Engineer: The target is the putative catalytic core domain-containing protein of the NTP pyrophosphohydrolase MazG, from Actinomycetes: MANRPPENWRAWMAQVARDVEAGILGPECADAAEMYSDSFLRATDSALEAFEEEMRGLTSPSDDEVFGTVERVVLALNAVDEDPGHDGAGYCTDEREQLCEYIDLTLGEHGVDVAALAARRGINRAEITDAWRDW

The starting antibody Fv is: VH: EVQLVESGGGLVQPGGSLRLSCAASGFTMDLDVMNWVRQAPGKGLEWVGQIYSEIDSYTTHYAESVKGRFTISRDDSKNSLYLQMNSLKTEDTAVYYCARRLLGLRLLIAYWGQGTTVTVSS VL: DIVMTQTPLSLSVTPGQPASISCKSSQSLLERKGYTYLNWVLQKPGQSPQRLIYEVSNLVSGVPDRFSGSGSGTDFTLKISRVEAEDVGVYYCMQTYKYLTFGQGTKLEIK

Computed backbone of the complex, before any changes:
């Protein structure tokens, strides 16, 4: 998965807007085309960019260094989710799955064996963000 | 016009296999969560499984009754959804519908197909 | 798995009279940003299911206003203020909180 989740969420909102205008979706779906405010998308994107940059700067990181990067990005995303300046936008089930998947993929792209990392910590691979995640 | 058209149903013996297709037209499904739902004769609706879009790496989920026997896949370049059914049982006899989940990918099924009938009997 | 339980499973109504259908979920369908993932669908005889109500109480475009939905958390109700002949069919509550599961269905008949 190459794209950051906010990029995909923008594409999805644009598709909903087109489908509503074309009569493919009913007018009750129109609010979904504005589900994610621009400030929310930019803030999410910035948190993920910072995480990517941090990962690029690591050389042969220890497990604690890797989990440190995960903690920092998850805490940054907690702050985005809690920020009232985003017009009520936030992370629900689908966003959670996409963000957690992206974090896992980004670690793997930088040479981290995420399954082994999780096993050494005594957790499931799906739980690598759970200790810090409020969303 | 928006359509979901299922095909590939038929008569098959227990233990057999069958592949269903669902062709979407009038919209592009490449951002949607697509679902299979079935209805046994005279019974209610039963969710079979779903497949997420590319943004979730096409992750799949299945009802316990079909897990390990059924596989959902999609080909977004053909705007099509598939259900591979293996080790079929008589209780898999049903009309199979494909369905589009929309509105935050979690709130609303926006459209249902017309269904294709699978009959599993000797 | 989220279990959806409907009552009654069958309902016979004189035309013009009200009807009420209850749906209970095994866990809350309210998510942290205030969304409630409860929907109603209607399957008319010989047809595919069709959308009726989304997010508890919102009527799908084209659905008559004699239909209404209410409830919260785990308990939900569909009401028809005056049943008409075209309302016959099977009504399902459906949750989309985690995957997709349906109630057993309530068959509405005219007597």
């Amino acid at each position: 998965m190459a794209n950051r989740p906010p990029e995909n969420w923008r594409a999805w909102m644009a598709q909903v807007a087109r489908d509503v205008e074309a009569g493919i979706l009913g007018p009750e779906c129109a609010d979904a085309a504005e589900m994610y405010s621009d400030s929310f998308l930019r803030a999410t994107d910035s948190a993920l960019e910072a995480f990517e940059e941090e990962m690029r700067g690591l050389t042969s990181p220890s497990d604690d260094e890797v989990f440190g990067t995960v903690e920092r990005v998850v805490l940054a995303l907690n702050a985005v989710d809690e920020d009232p300046g985003h017009d009520g936008a936030g992370y629900c089930t689908d966003e959670r799955e996409q963000l957690c998947e992206y974090i896992d993929l980004t670690l793997g792209e930088h040479g981290v064996d995420v399954a082994a990392l999780a096993a050494r910590r005594g957790i499931n691979r799906a739980e690598i963000t759970d200790a810090w995640r409020d969303w | 016009e928006v359509q979901l058209v299922e095909s590939g149903g038929g008569l098959v013996q227990p233990g057999g296999s069958l592949r269903l297709s669902c062709a979407a037209s009038g919209f592009t499904m490449d951002l949607d969560v697509m679902n299979w739902v079935r209805q046994a004769p005279g019974k209610g609706l039963e969710w079979v499984g779903q497949i997420y879009s590319e943004i979730d790496s096409y992750t799949t989920h299945y009802a316990e009754s079909v897990k390990g026997r059924f596989t959902i896949s999609r080909d977004d370049s053909k705007n099509s959804l598939y259900l591979q059914m293996n080790s079929l049982k008589t209780e898999d006899t049903a009309v199979y519908y494909c369905a589009r989940r929309l509105l935050g990918l979690r709130l609303l099924i926006a459209y249902w197909g017309q269904g294709t009938t699978v009959t599993v009997s000797s | 798995d989220i279990v959806m339980t409907q009552t009654p499973l069958s309902l016979s109504v004189t035309p013009g009279q009200p009807a009420s259908i209850s749906c209970k979920s095994s866990q809350s369908l309210l998510e942290r940003k205030g969304y409630t993932y409860l929907n109603w669908v209607l399957q008319k005889p010989g047809q595919s299911p069709q959308r009726l109500i989304y997010e508890v109480s919102n009527l799908v475009s084209g659905v008559p206003d004699r239909f209404s939905g209410s409830g919260s958390g785990t308990d939900f109700t569909l009401k028809i203020s005056r049943v008409e002949a075209e309302d016959v069919g099977v009504y399902y509550c459906m949750q989309t909180y985690k995957y997709l599961t349906f109630g057993q269905g309530t068959k509405l008949e005219i007597k």

Where does it sit?

Analyst: Every structure and effect on binding here is a computer prediction, not a measurement. Numbering is sequential along each chain, with antibody residues marked VH or VL. The site includes a helical face around the target's Trp12, an acidic stretch from Asp94 to Glu101, and loops around Leu25 and Cys92. VH covers most of this, while VL reaches the target's Glu28, Asp81 and Cys92 loop.

Engineer: What happens with VH arginine 106 to tyrosine, together with VL glutamate 31 to serine?

Analyst: The pair is about level with the start, which remains the working design. In CDR-H3, VH Tyr106 gives up a salt bridge to the target's Glu95, keeps contact with Cys92 and adds Met35. In CDR-L1, VL Ser31 loses a bridge to the target's Arg96 and only grazes Cys92. New packing may offset the lost charge pairs, but the two effects cannot be separated.

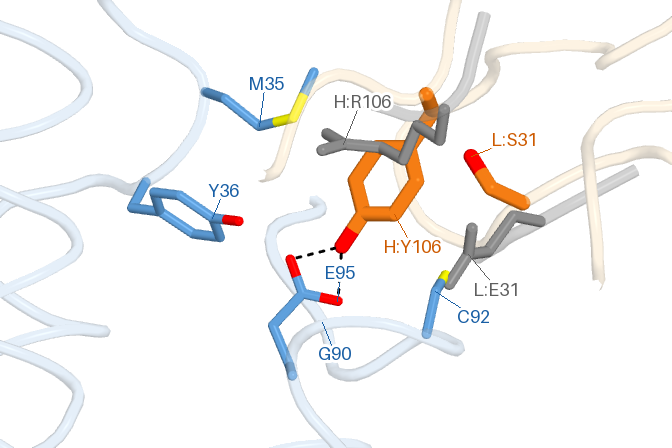
VH arginine 106 to tyrosine and VL glutamate 31 to serine, with old side chains gray, new ones orange, and target residues including Met35, Cys92 and Glu95 blue. Dashes in these pictures mark polar contacts in a single prediction; some don't hold up in repeat predictions, and the text doesn't count them.

Engineer: And VH leucine 102 to isoleucine?

Analyst: It makes no clear difference, so leucine stays. This CDR-H3 leucine rests against the target's Leu25 and Cys29, whereas isoleucine, branching nearer the backbone, keeps only Leu25. The patch seems to accept either hydrophobic shape.

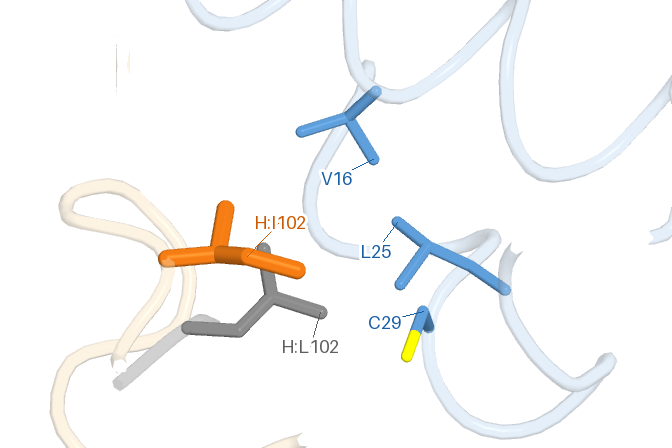
VH leucine 102 to isoleucine, beside the target's Val16, Leu25 and Cys29.

Engineer: What about its neighbour, VH leucine 103 to glycine?

Analyst: That outperforms the working design in silico and is carried forward. Leucine only brushes the target's Trp12, and glycine lightly touches Trp12 and Asp94. Elsewhere, VH Tyr52 gains contact with the target's Glu97. Little packing is sacrificed, and a smaller, more flexible residue may let the loop settle better.

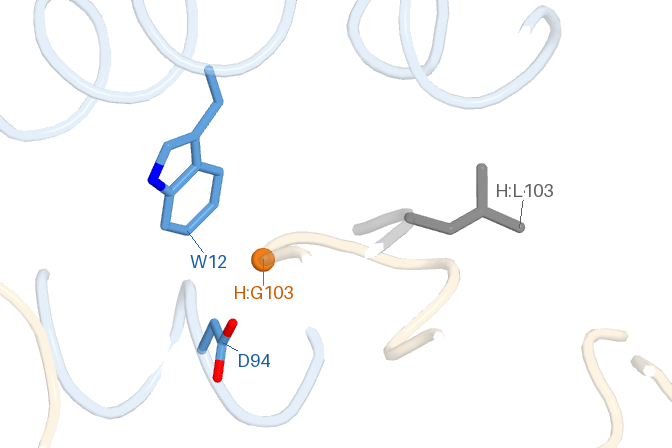
VH leucine 103 to glycine, near the target's Trp12 and Asp94.

Engineer: How does VH glycine 104 to glutamine fare?

Analyst: In silico it outperforms the working design, and takes its place. Glycine offers a backbone hydrogen bond to the target's Asp94. Glutamine instead reaches from CDR-H3 to lie against Trp12 and hydrogen bond with Tyr36 and Gln98. VL Tyr35 also gains contact with the target's Cys92, although VH Leu31 loses Ala11 and VH Tyr52 loosens from Asp94 and Glu97. An amide that both donates and accepts hydrogen bonds plausibly suits this partly aromatic, partly polar spot enough to cover those losses.

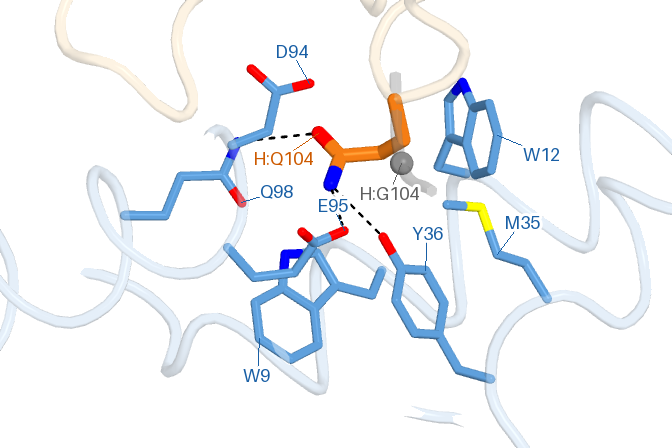
VH glycine 104 to glutamine, among target residues including Trp12, Tyr36, Asp94 and Gln98.

Engineer: The next step is VH glycine 103 to histidine. What does that do?

Analyst: It underperforms in silico, and glycine is retained. Histidine presses against the target's Trp12, which glycine hardly reaches, so the added contact does not explain the result. The ring may crowd the loop or restrict its backbone.

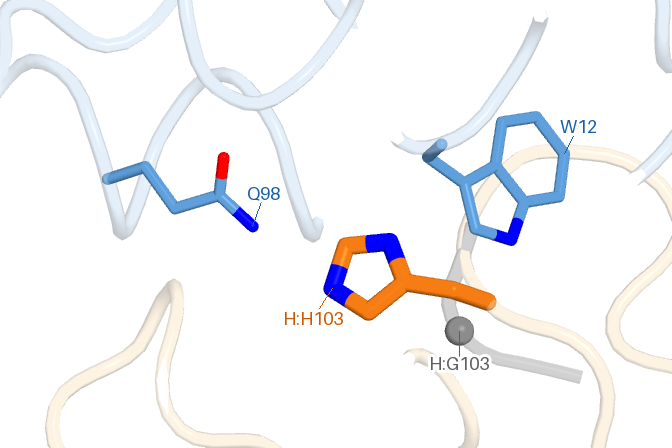
VH glycine 103 to histidine, near the target's Trp12 and Gln98.

Engineer: And VH aspartate 56 to serine, in CDR-H2?

Analyst: Serine underperforms aspartate in silico and is dropped. Aspartate lies against the target's Gln98 and hydrogen bonds to it, despite being near the similarly charged Glu101. Serine only skims both. Holding Gln98 appears to be worth more than relieving that repulsion.

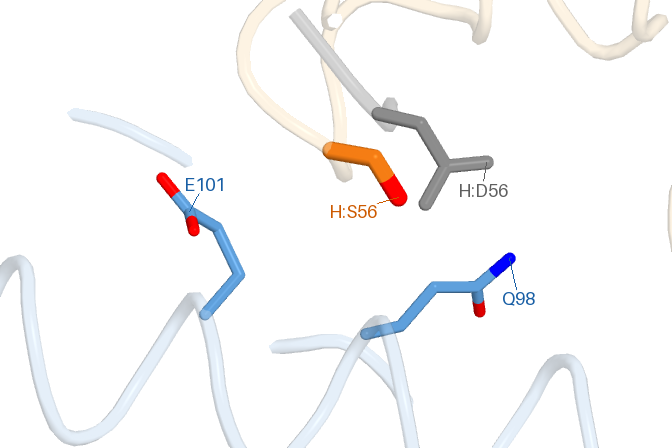
VH aspartate 56 to serine, beside the target's Gln98 and Glu101.

Engineer: What about VL arginine 32 to tryptophan, in CDR-L1?

Analyst: This replacement underperforms by a wide margin in silico, so arginine stays. Though close to the target's positive Arg96, arginine forms a salt bridge with Asp81, hydrogen bonds to the Tyr91 backbone and leans on Trp135. Tryptophan trades all that for packing against Asp81 and Gly90. VH Ser57 also loses its hydrogen bond to the target's Glu101, and VL Lys33 its contact with Cys92. A neutral ring is apparently a poor substitute for a charged group that ties several partners together.

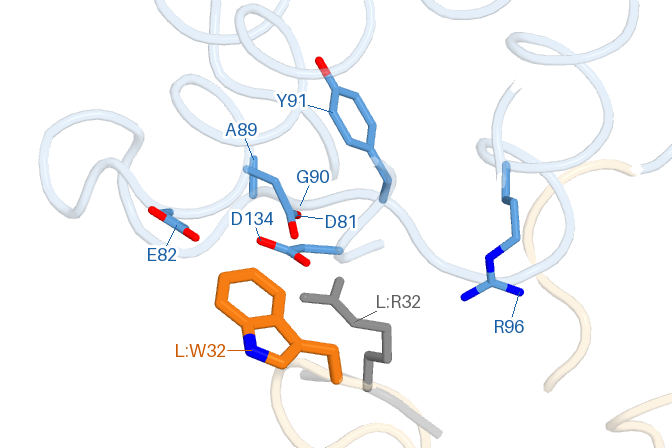
VL arginine 32 to tryptophan, with target residues including Asp81, Gly90, Tyr91 and Arg96.

Engineer: How about VH leucine 31 to phenylalanine, in CDR-H1?

Analyst: It far outperforms the working design in silico and is kept. Leucine contacts the target's Trp12 and Gln15, and phenylalanine holds both while also covering Ala11. The broad, flat ring probably fits this helical face more fully and buries more nonpolar surface.

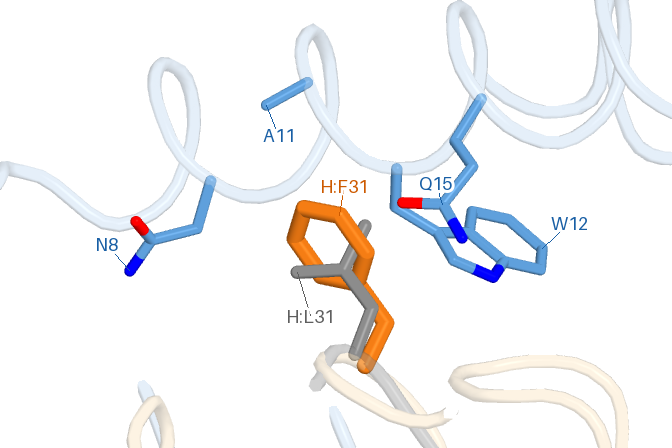
VH leucine 31 to phenylalanine, by the target's Asn8, Ala11, Trp12 and Gln15.

Engineer: What comes of VH tyrosine 52 to lysine with VL tyrosine 54 to arginine?

Analyst: The result is roughly a tie, and neither is adopted. In CDR-H2, VH Tyr52 only grazes the target's Asp94 and Glu97, whereas lysine makes a salt bridge with Glu97. In the framework, VL Tyr54 rests on the target's Glu28, which arginine scarcely touches despite its opposite charge. A gain and a loss may cancel, or both may matter little.

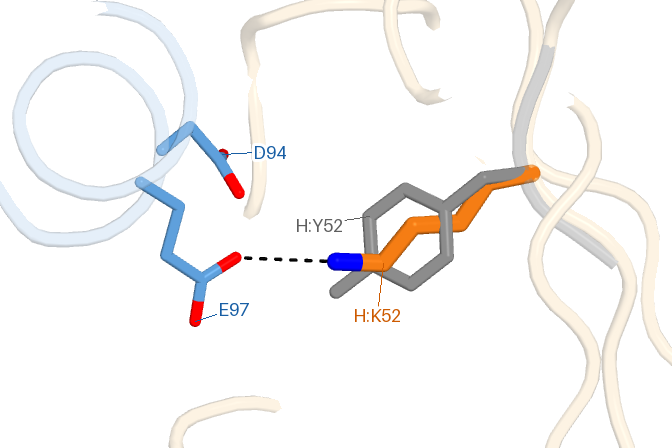
VH tyrosine 52 to lysine, near the target's Asp94 and Glu97.

Engineer: And VH glycine 103 to leucine, in the current working design?

Analyst: Restoring leucine underperforms in silico, so glycine remains. Leucine makes only glancing contact with the target's Trp12, Asp94 and Gln98, little more than glycine does, while VH Asp56 loses its hydrogen bond to Gln98. Bulk here seems to disturb a nearby interaction for little return.

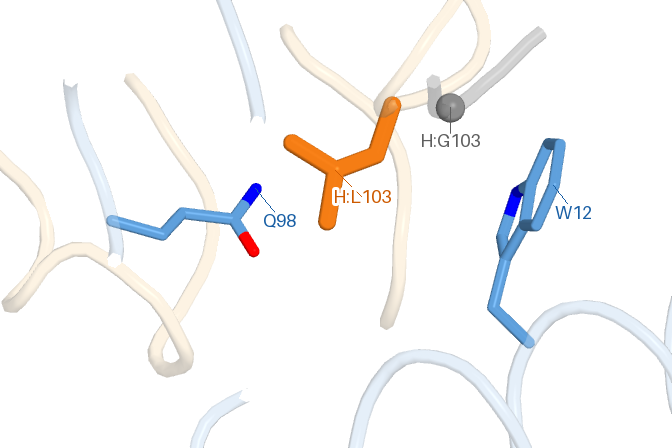
VH glycine 103 to leucine, near the target's Trp12 and Gln98.

Engineer: What about VH tyrosine 52 to lysine with VH leucine 107 to serine?

Analyst: Together they outperform the working design in silico, and both go forward. Lysine again replaces tyrosine's faint contacts with a salt bridge to the target's Glu97. VH position 107, in CDR-H3, has no stable target contact with either side chain, so any effect there is presumably indirect. The bridge is an appealing explanation, but lysine's earlier pairing gives only a tie, and neither replacement appears alone. The credit belongs to the pair.

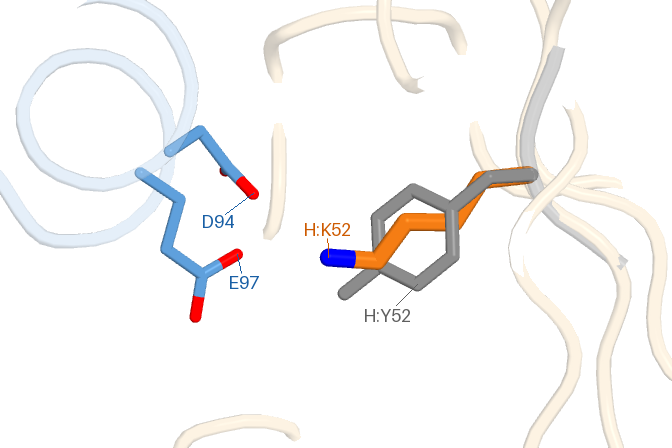
VH tyrosine 52 to lysine, with the target's Asp94 and Glu97.

Engineer: How does VH leucine 108 to histidine compare?

Analyst: It comes out about even, and the working design is unchanged. Both side chains at this CDR-H3 position just brush the target's Glu28 and Cys29, which may be why polarity matters little. VH Gln104 loses a contact with the target's Trp9, at no evident cost.

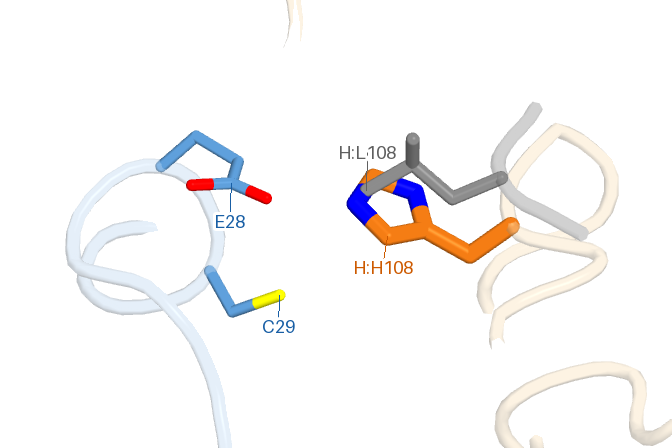
VH leucine 108 to histidine, beside the target's Glu28 and Cys29.

Engineer: And VH isoleucine 55 to leucine, in CDR-H2?

Analyst: The two perform much alike, so isoleucine stays. It touches the target's Asn8 and Gln98, while leucine keeps only Asn8, and VH Asp56 ends up near the target's negative Glu97. Those shifts seem too minor to register.

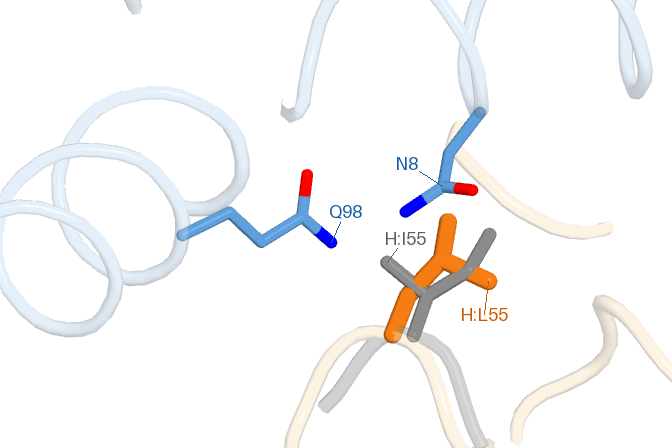
VH isoleucine 55 to leucine, near the target's Asn8 and Gln98.

Engineer: What does VH leucine 108 to isoleucine do?

Analyst: This step is also level and is not taken forward. Isoleucine sits more firmly against the target's Cys29 than leucine does, but that brings no clear gain in predicted binding.

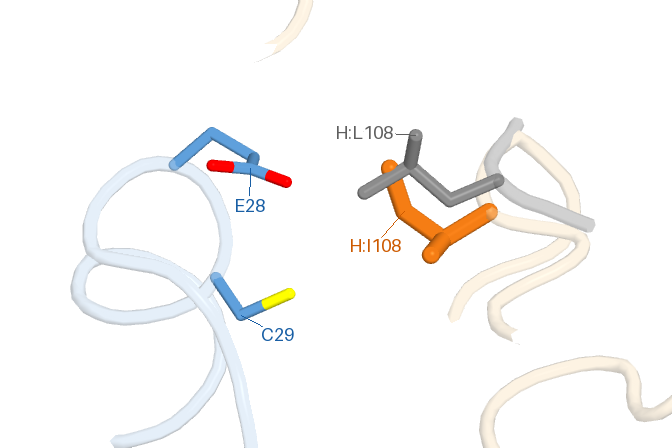
VH leucine 108 to isoleucine, by the target's Glu28 and Cys29.

Engineer: And VH glycine 103 to phenylalanine?

Analyst: Phenylalanine underperforms in silico, leaving glycine in place. Where glycine merely grazes the target's Trp12, the ring contacts Trp9, Trp12 and Gln98. VH Gln104 gains a hydrogen bond to the target's Glu95, and VL Glu31 a contact with Thr93, but VH Ile55 and VH Asp56 both lose their hold on Gln98. Since leucine, histidine and phenylalanine all trail glycine, the likeliest shared cause is that this position needs a small size or a free backbone.

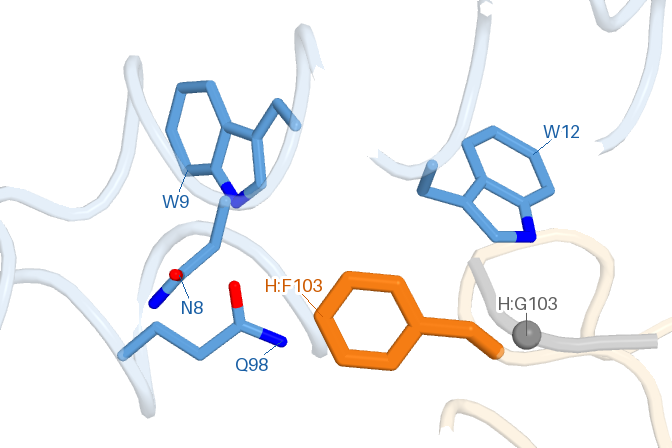
VH glycine 103 to phenylalanine, among the target's Asn8, Trp9, Trp12 and Gln98.

Engineer: Which design is best overall?

Analyst: The one carrying VH Phe31, Lys52, Gly103, Gln104 and Ser107, with VL unchanged. It far outperforms the start in silico, and its interface is predicted with confidence. Its sequence is: VH: EVQLVESGGGLVQPGGSLRLSCAASGFTMDFDVMNWVRQAPGKGLEWVGQIKSEIDSYTTHYAESVKGRFTISRDDSKNSLYLQMNSLKTEDTAVYYCARRLGQLRSLIAYWGQGTTVTVSS VL: DIVMTQTPLSLSVTPGQPASISCKSSQSLLERKGYTYLNWVLQKPGQSPQRLIYEVSNLVSGVPDRFSGSGSGTDFTLKISRVEAEDVGVYYCMQTYKYLTFGQGTKLEIK

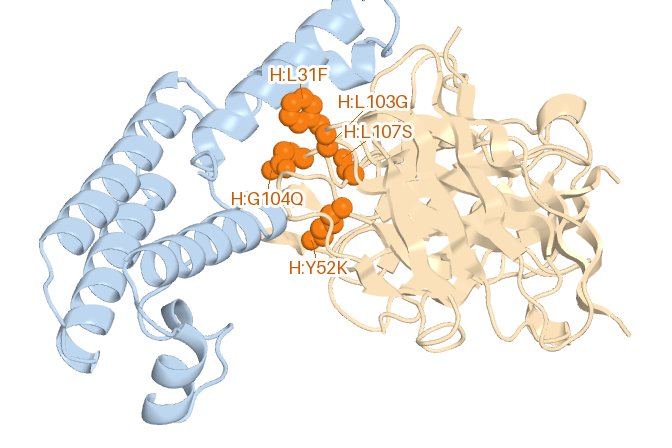
The whole final complex, with the target pale blue, the binder pale orange and side chains that differ from the start as orange spheres.

Engineer: So what does this target want from a binder?

Analyst: The predictions favor an aromatic ring at VH 31 over the target's Ala11, Trp12 and Gln15, glycine at VH 103, and glutamine at VH 104 to hydrogen bond with the target's Tyr36 and Gln98. They also favor keeping VH Asp56 on the target's Gln98 and VL Arg32 on its Asp81. Positive side chains meet other target acids too: VH Arg101 and Arg106 at Asp94, VL Arg51 at Glu28, and VH Lys52 at Glu97, though that lysine's benefit shows only alongside VH Ser107.

VH positions 55, 102 and 108 tolerate the replacements tried without gaining from them. The predictions argue against bulk at VH 103, even when it adds contacts, against trimming VH Asp56 to serine, and most strongly against exchanging VL Arg32 for a large neutral ring.